Side-chain requirements of a minibinder for a halobacterial recombinase

A phenylalanine on one of the target's helices is the landmark of this binding site, where methionine, leucine, valine and alanine side chains form a nonpolar surface bordered by charged residues. The target is a recombinase family protein from Halobacteria, and the binder is an 86-residue minibinder of three helices. All structures and outcomes described here are computed, and none has been measured experimentally.

Target sequence: MSSAVGYTRISQESDTSIDRQKHHIRTYADENGLKLEAIYDDGEHSSGFDESREEYQRVRERVQSGGIAAVIVNDKRRLARDFDETMRLVLDLREHDVEAHTFQEGRLDLSDPVQAAVEVLQAASEHEAKKKEIERAREAVQERIENGYDHGRPPIGFQFDDAGERWVPDREGRFEHVVEAIRMVEDGATYRDVQEELDIAPSTMSGVMDRRDRYLQETESP

Starting binder sequence: MSRKKRSKEERRFRMEADFLGAFLNVLEVLIEMKEDNEDYEEWKEELEEIRELVEEAVEKRDPEGLKEAIDKFNDLAHKVLSVPSQ

Computed backbone of the complex, before any changes:
């Protein structure tokens, strides 16, 4: 039976009581076969002394220790108090292979970066309309990924297609020079050698090598 | 410092950068959903500035630069999410 810890706090005036959150966490753990070792509770100390994240920090320590499989909260809003704190917790969970579970929605999918971004943004949102808005954005991002759409400024050697949706080789521009640069480095040239030969800065070349498969795929014939 | 600790720190840094990239993709769509907003072009420019900060931080292996990008992302996301969608 995998071990879990719970976390509770009050986030607003008309919030779910701590006792009710604890009941929900216990129920969830029992129903999902998780051994609940402790529930860390920050809600009892919110009266004028809110900067103590002592119990939240203990949750982070349990995650980092490698001795638990899950953190259970009543709902996403308990994960942290702001976006930055929520993101840091999610990174800790992923680094240590710890799952996040909520009573209201079940296990959060933090293995996929786009879905994790959605969970973090929704956790910071108080209104149902904003949660739906964020979910629509997730669907659009996922569709773009599945259709091969590209985002942001094209890297060196690429340009947007006529529709502005995908990066395509800029064959009249620098694309072939970048491919040559990749091959020079694969043959043992330094980034300085590439700069001298092909006028590609070493800092740019680092990014090129991170994307080398994308460049080389555009030169291949099936 | 041990090789194991350095490798873990590098993996964490790359994971943070990957997550921020995903966050920026979601925020880009949220901005696009609000293209009627008078700040739309400013938001698009801010988004691209953040992408450039992330690229520079990754290139230089610069955790301070990545933290700056995260802070700017938080500010932009707050602005975009505080506006009703069309």
């Amino acid at each position: 039976m995998s071990s879990a810890v719970g976390y509770t706090r009050i986030s607003q005036e008309s919030d779910t009581s701590i006792d009710r959150q604890k009941h929900h966490i216990r129920t969830y753990a029992d129903e999902n076969g998780l051994k609940l070792e402790a529930i860390y509770d920050d809600g009892e100390h919110s009266s004028g002394f809110d900067e103590s994240r002592e119990e939240y920090q203990r949750v982070r320590e349990r995650v980092q220790s490698g001795g638990i499989a899950a953190v259970i909260v009543n709902d996403k809003r308990r994960l942290a108090r702001d976006f930055d704190e929520t993101m840091r917790l999610v990174l800790d969970l992923r680094e240590h292979d710890v799952e996040a579970h909520t009573f209201q929605e079940g296990r959060l999918d933090l293995s996929d970066p786009v879905q994790a971004a959605v969970e973090v943004l929704q956790a910071a949102s108080e209104h149902e309309a904003k949660k739906k808005e964020i979910e629509r954005a997730r669907e659009a991002v996922q569709e773009r990924i599945e259709n091969g759409y590209d985002h942001g400024r094209p890297p060196i050697g690429f340009q947007f297609d006529d529709a502005g949706e995908r990066w395509v080789p800029d064959r009249e521009g620098r694309f072939e020079h970048v491919v040559e640069a990749i091959r020079m480095v694969e043959d043992g040239a330094t980034y300085r050698d590439v700069q001298e030969e092909l006028d590609i800065a070493p800092s740019t070349m680092s990014g090129v090598m991170d994307r080398r498969d994308r460049y080389l795929q555009e030169t291949e014939s099936p | 410092m041990s090789r194991k600790k350095r490798s873990k720190e590098e993996r964490r840094f790359r994971m943070e950068a990957d997550f921020l990239g995903a966050f920026l993709n979601v925020l880009e769509v949220l901005i696009e959903m609000k293209e009627d907003n008078e700040d739309y072009e400013e938001w698009k420019e801010e988004l691209e500035e953040i992408r450039e900060l992330v690229e520079e931080a990754v290139e230089k292996r610069d955790p301070e630069g990545l933290k700056e990008a995260i802070d700017k992302f938080n500010d932009l996301a707050h602005k975009v999410l505080s506006v009703p969608s069309q």

The binder's first helix supplies most of the starting interface, while its third helix covers the landmark residue, target Phe83. Each trial mutates the parent sequence, meaning the best binder so far, and is judged against it.

1. V29K and M33L alter the first helix, where Val29 rests on target Ala137, Ala140 and Val141, and Met33 on target Glu133, Arg136 and Ala137. The pair has a neutral predicted influence on binding. Lys29 keeps the valine's partners, probably through its hydrocarbon stem, but brings a like charge near target Arg144, which loses its salt bridge to binder Glu32. Leu33 makes only marginal contact.

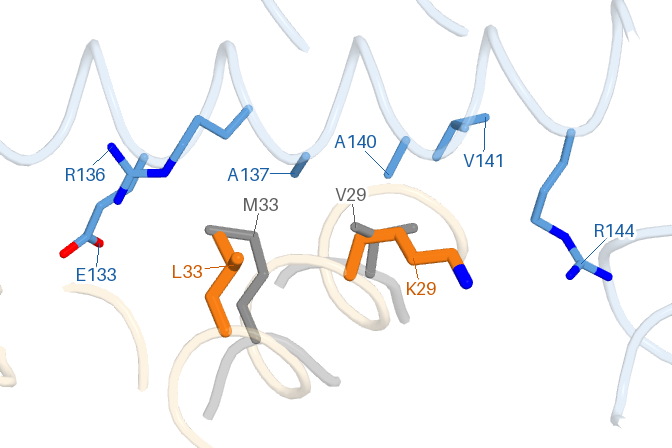
V29K and M33L beside target Glu133, Ala137, Val141 and Arg144, with old side chains in gray, new ones in orange and target residues in blue. The close-ups each come from a single predicted structure, whose polar contacts are dashed; the text follows the consensus of the predictions, so the two can differ.

2. L81F enlarges a third-helix residue that lies against target Ile134 and forms a backbone hydrogen bond to target Lys130. It would seem that the mutation leaves predicted affinity where it was. Phe81 retains both interactions and reaches target Leu121, which suggests room for a ring but little reward for it.

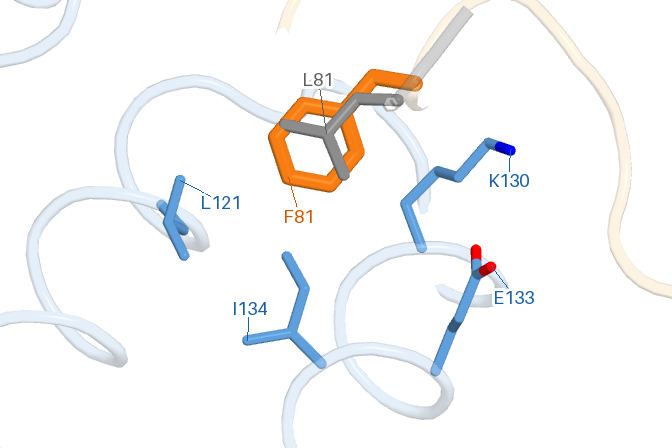
L81F with target Leu121, Lys130 and Ile134.

3. V83N replaces a binder loop valine that only grazes target Lys130. For this variant, the modelled interface binds about as before. Asn83 is equally peripheral, so polarity probably matters little here.

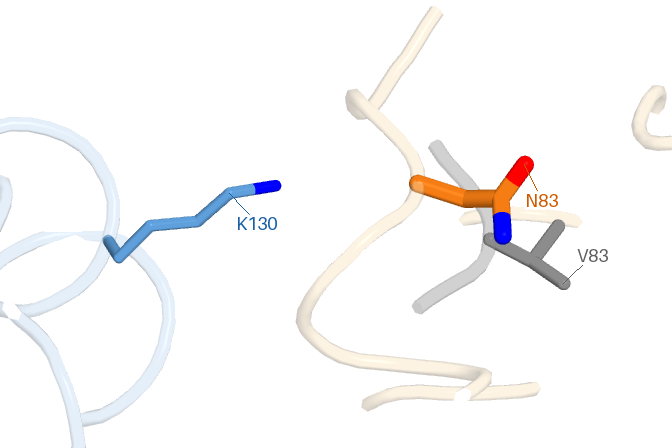
V83N beside target Lys130.

4. E59R reverses a charge on the second helix, at a position with no sustained target contact. Its computed influence on binding is neutral. Arg59 also finds no lasting partner, which likely accounts for the indifference.

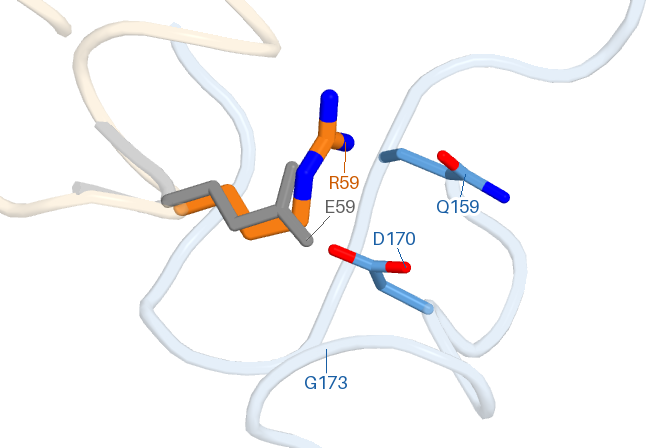
E59R, with the old binder laid onto the new pose, and target Gln159, Asp170 and Gly173.

5. L30F substitutes a first-helix leucine that meets target Glu133, Ile134 and Ala137. The mutation appears to leave predicted affinity unchanged. Phe30 meets the same residues, so its extra bulk seems to find no useful new surface.

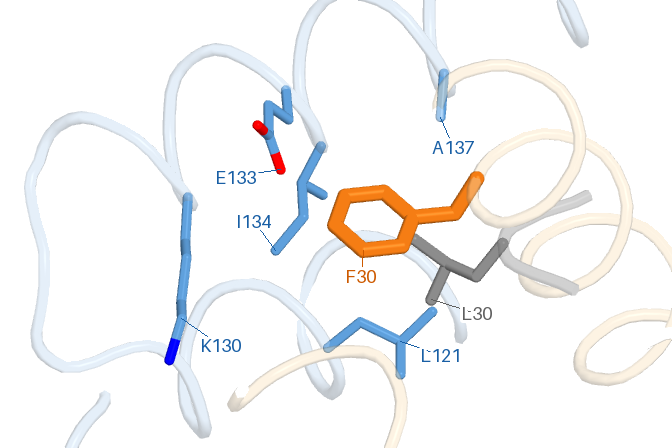
L30F with target Glu133, Ile134 and Ala137.

6. L30Q changes the same leucine, while S85N changes a binder loop serine lying against target Glu133. This variant is expected to bind no differently. Both new residues keep their neighbors, Gln30 hydrogen-bonds to the backbone of target Glu133, and Asn85 bonds to that glutamate through its own backbone. These bonds may do no more than repay the cost of taking polar groups out of water.

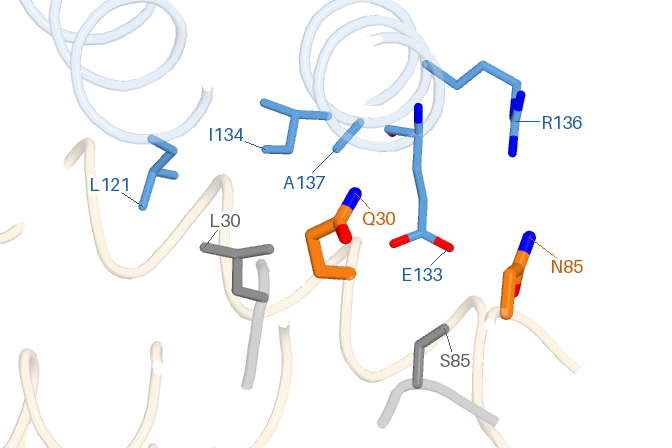
L30Q and S85N with target Glu133, Ile134 and Ala137.

7. P84I replaces a binder loop proline in faint contact with target Lys130. The predicted effect on binding is neutral. Ile84 settles against the lysine, and a salt bridge appears elsewhere between binder Glu55 and target Arg153. Added contacts evidently need not improve a design.

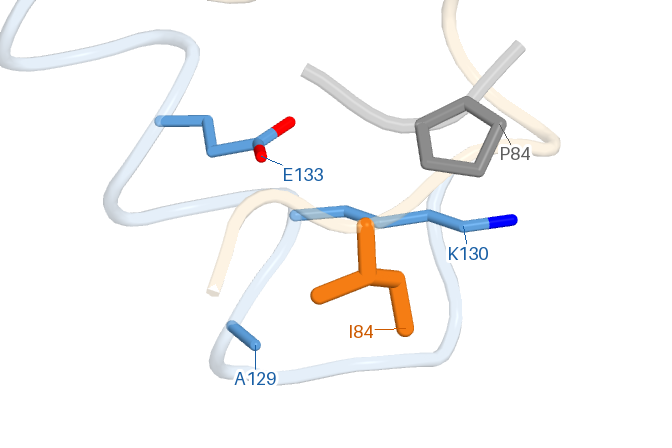
P84I with target Ala129, Lys130 and Glu133.

8. K8Y lies early in the first helix, where the lysine just brushes target Glu95 and His96. Computed affinity stays about where it was. Tyr8 leans on target Glu95 and hydrogen-bonds to it, but at this edge of the interface water probably competes well for the same bond.

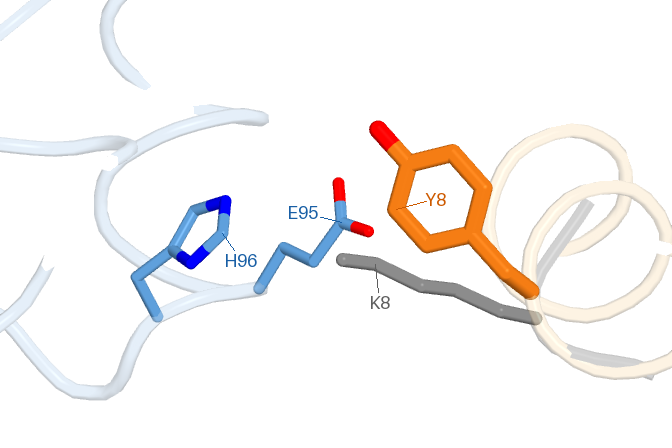
K8Y with target Glu95 and His96.

9. A22V enlarges a residue midway along the first helix that sits against target Pro113 and Val114. For this variant, the interface is predicted to bind far better, and it replaces the starting design as the parent sequence. Val22 keeps the same partners, so its additional methyl groups probably fill space that alanine leaves empty. The helix also seems to seat differently: binder Phe19 gains target Met87 and Ala117 while leaving Arg94, and binder Arg12 gains a hydrogen bond to the backbone of target Arg88.

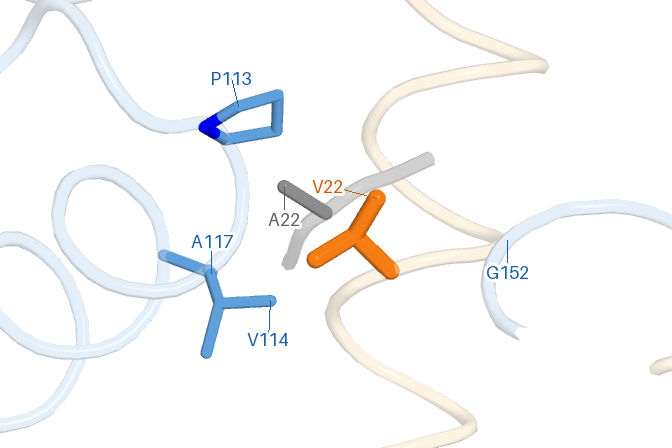
A22V with target Pro113, Val114 and Ala117.

10. F19M removes a first-helix ring lodged among target Met87, Val90, Leu91, Ala116, Ala117 and Val120. The mutation strongly disfavors predicted binding, and Phe19 is retained. Met19 holds only target Leu91 and Ala116, and nearby binder Phe23 loses target Phe83 and Leu121. A narrow, flexible chain apparently cannot fill this broad patch as the ring does, although both are hydrophobic.

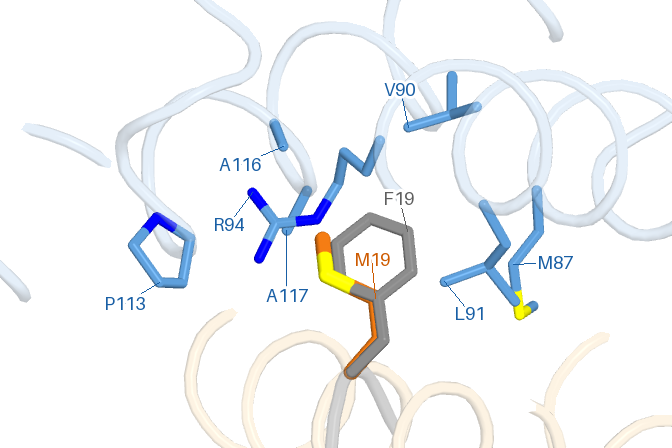
F19M with target Met87, Val90, Leu91, Ala116 and Ala117.

11. A17E places an acid on the first helix, where alanine lies at the limit of contact with target Arg153. It would seem to leave predicted affinity far lower, so Ala17 stays. Glu17 finds no stable partner, the binder shifts, and target Arg153 loses both its salt bridge with binder Asp18 and its contact with binder Val58. The larger, charged side chain may disturb an arrangement that already accommodates the arginine.

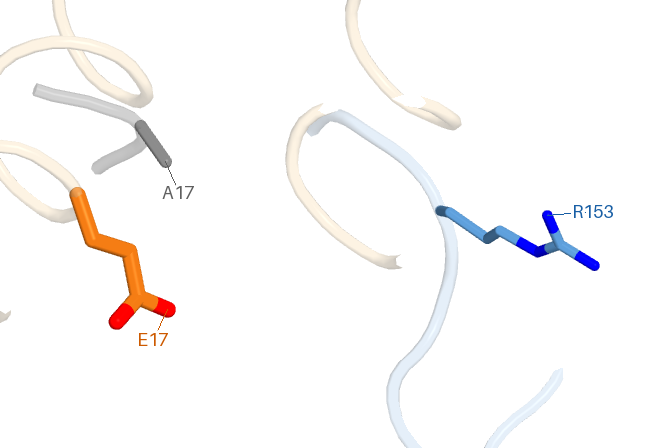
A17E beside target Arg153.

12. G21Y adds a ring where the first helix skims target Gly152 and Arg153, while F23V removes one that contacts target Phe83, Met87, Ala117, Val120 and Leu121. The modelled interface binds much like that of the parent sequence, which is kept. Tyr21 spreads across target Gly152, Arg153, Pro154 and Phe160, whereas Val23 reaches only target Ala117 and Leu121. A gain may offset a loss, but neither mutation is tested alone.

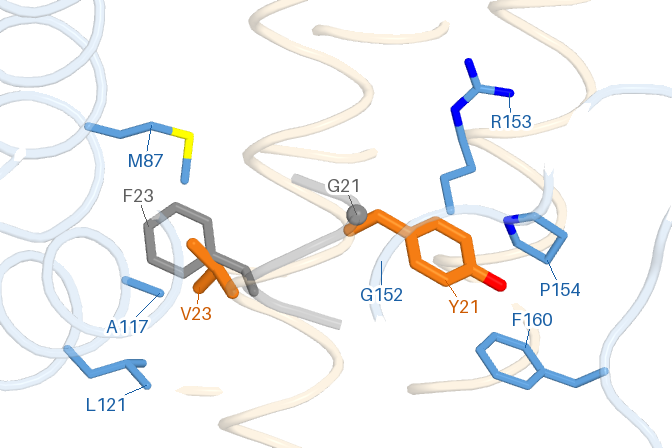
G21Y and F23V with target Ala117, Leu121, Arg153, Pro154 and Phe160.

13. F23L replaces the same phenylalanine, and L30V shortens the leucine that now contacts target Glu133 and Ala137. Together they disfavor computed binding and are not carried forward. Leu23 keeps the ring's partners except target Phe83, Val30 loses target Ala137, and binder Phe19 parts from target Val90. Looser packing is a plausible cause, though it cannot be assigned to either position.

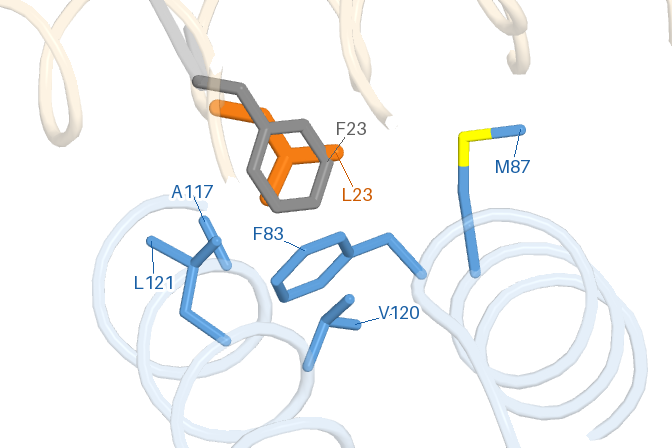
F23L with target Phe83, Met87, Ala117, Val120 and Leu121.

14. V26A trims a first-helix contact with target Leu121, and E32K reverses the charge of the binder glutamate paired with target Arg144. The mutations leave predicted affinity much lower, and neither is kept. The binder can no longer be placed reliably on the target, so its new contacts are unknown. A cavity beside the leucine, repulsion from the arginine, or both could be responsible.

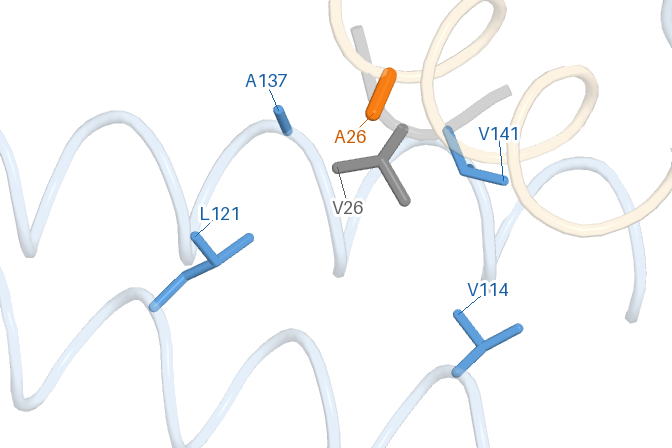
V26A with target Val114, Leu121, Ala137 and Val141.

15. R12W accompanies another test of F23L in the nonpolar patch. Binder Arg12 forms salt bridges with target Asp92 and Glu95, rests on Leu91 and hydrogen-bonds to the Arg88 backbone. This variant is predicted to bind worse, and the parent sequence stands. Trp12 lies across target Arg88, Leu91 and Asp92 without those polar bonds, and Leu23 again misses target Phe83. Either loss could matter; the recurrence casts suspicion on F23L without isolating it.

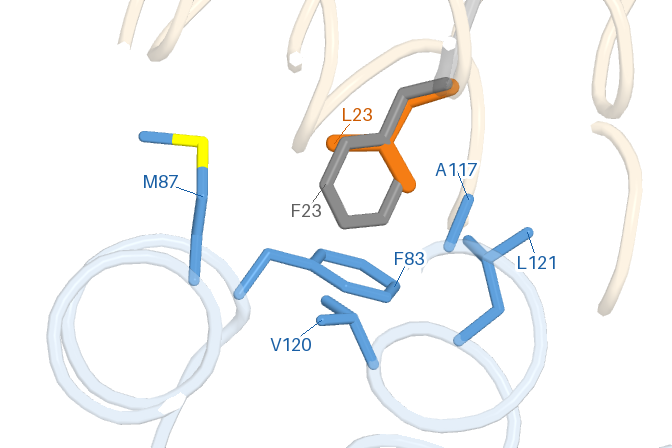
F23L amid target Phe83, Met87, Ala117, Val120 and Leu121.

16. N25D and E28Q move a negative charge by one turn of the first helix. Binder Asn25 is only loosely engaged with target Val141, His151, Gly152 and Phe160, as is binder Glu28 with target Ala163 and Gly164. The pair favors predicted binding and joins A22V in the parent sequence. Asp25 rests against target His151 and hydrogen-bonds to the Gly152 backbone, while Gln28 contacts target Gly164 and bonds to its backbone. Glycine leaves the main chain accessible, which may suit these polar side chains, although their separate contributions are unresolved.

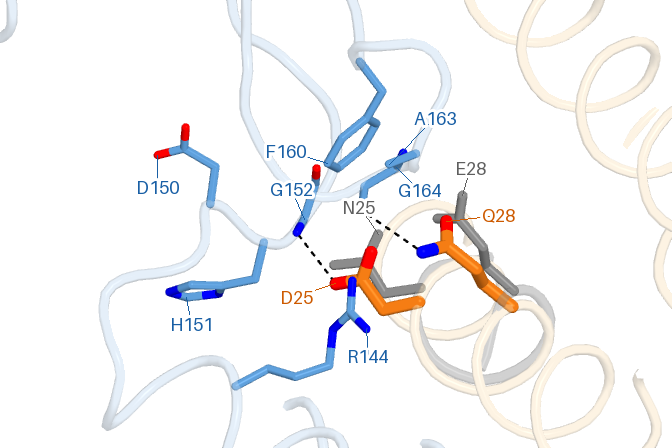
N25D and E28Q with target His151, Gly152, Ala163 and Gly164.

17. V29E puts an acid where binder Val29 meets target Ala137 and Val141, and L30V shortens its neighbor, which lies against target Glu133 and Ala137. The combination leaves modelled affinity lower and is not retained. Glu29 trades target Val141 for Ala140, Val30 scarcely reaches the target, and binder Glu32 loses its salt bridge to target Arg144. That bridge is also lost in the neutral trial containing V29K, so thinner packing, which extends here to binder Asp25 and Gln28, may be the likelier cause.

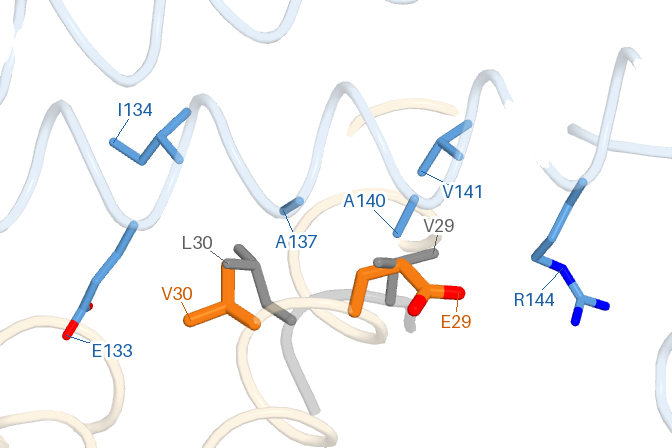
V29E and L30V with target Glu133, Ala137, Val141 and Arg144.

The best design carries A22V, N25D and E28Q. It is predicted to bind far better than the starting design, and its interface is modelled with confidence.

Final binder sequence: MSRKKRSKEERRFRMEADFLGVFLDVLQVLIEMKEDNEDYEEWKEELEEIRELVEEAVEKRDPEGLKEAIDKFNDLAHKVLSVPSQ

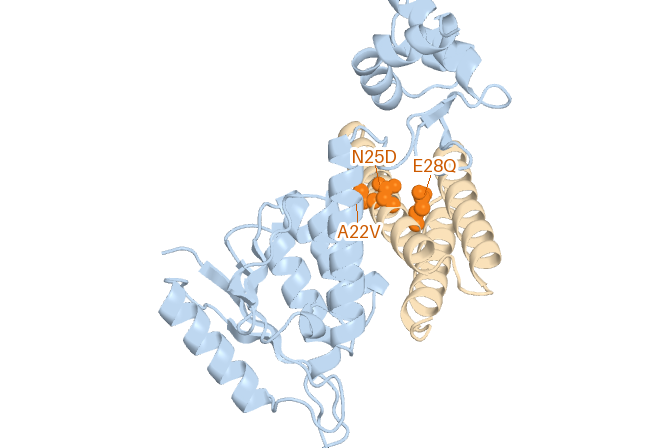
The final complex, with the target in pale blue, the binder in pale orange and the side chains that differ from the start as orange spheres.

For this target, the predictions favor a closely fitted nonpolar face on the binder's first helix. The clearest preferences are an aromatic ring at position 19, spanning the patch around target Met87, Leu91 and Ala117, and valine over alanine at position 22, against target Pro113 and Val114. Paired mutations give weaker support for keeping binder Phe23 and Val26 against target Leu121. Binder position 30 accepts leucine, phenylalanine or glutamine, whereas both variants with the shorter valine fare worse, each alongside another mutation. On the binder's third helix, Ile70, Phe73 and Asn74 cover target Phe83 but remain untested.

Around this core, the predictions favor polar residues with specific partners. Binder Asp25 and Gln28 together engage the backbone of the target's loops, and binder Arg12 and Glu32 are probably worth keeping opposite target Asp92 and Glu95, and target Arg144, respectively. The changes tried at binder positions 8, 59, 81 and 83 to 85 offer little. The predictions weigh most heavily against methionine at 19, glutamate at 17, and alanine at 26 combined with lysine at 32.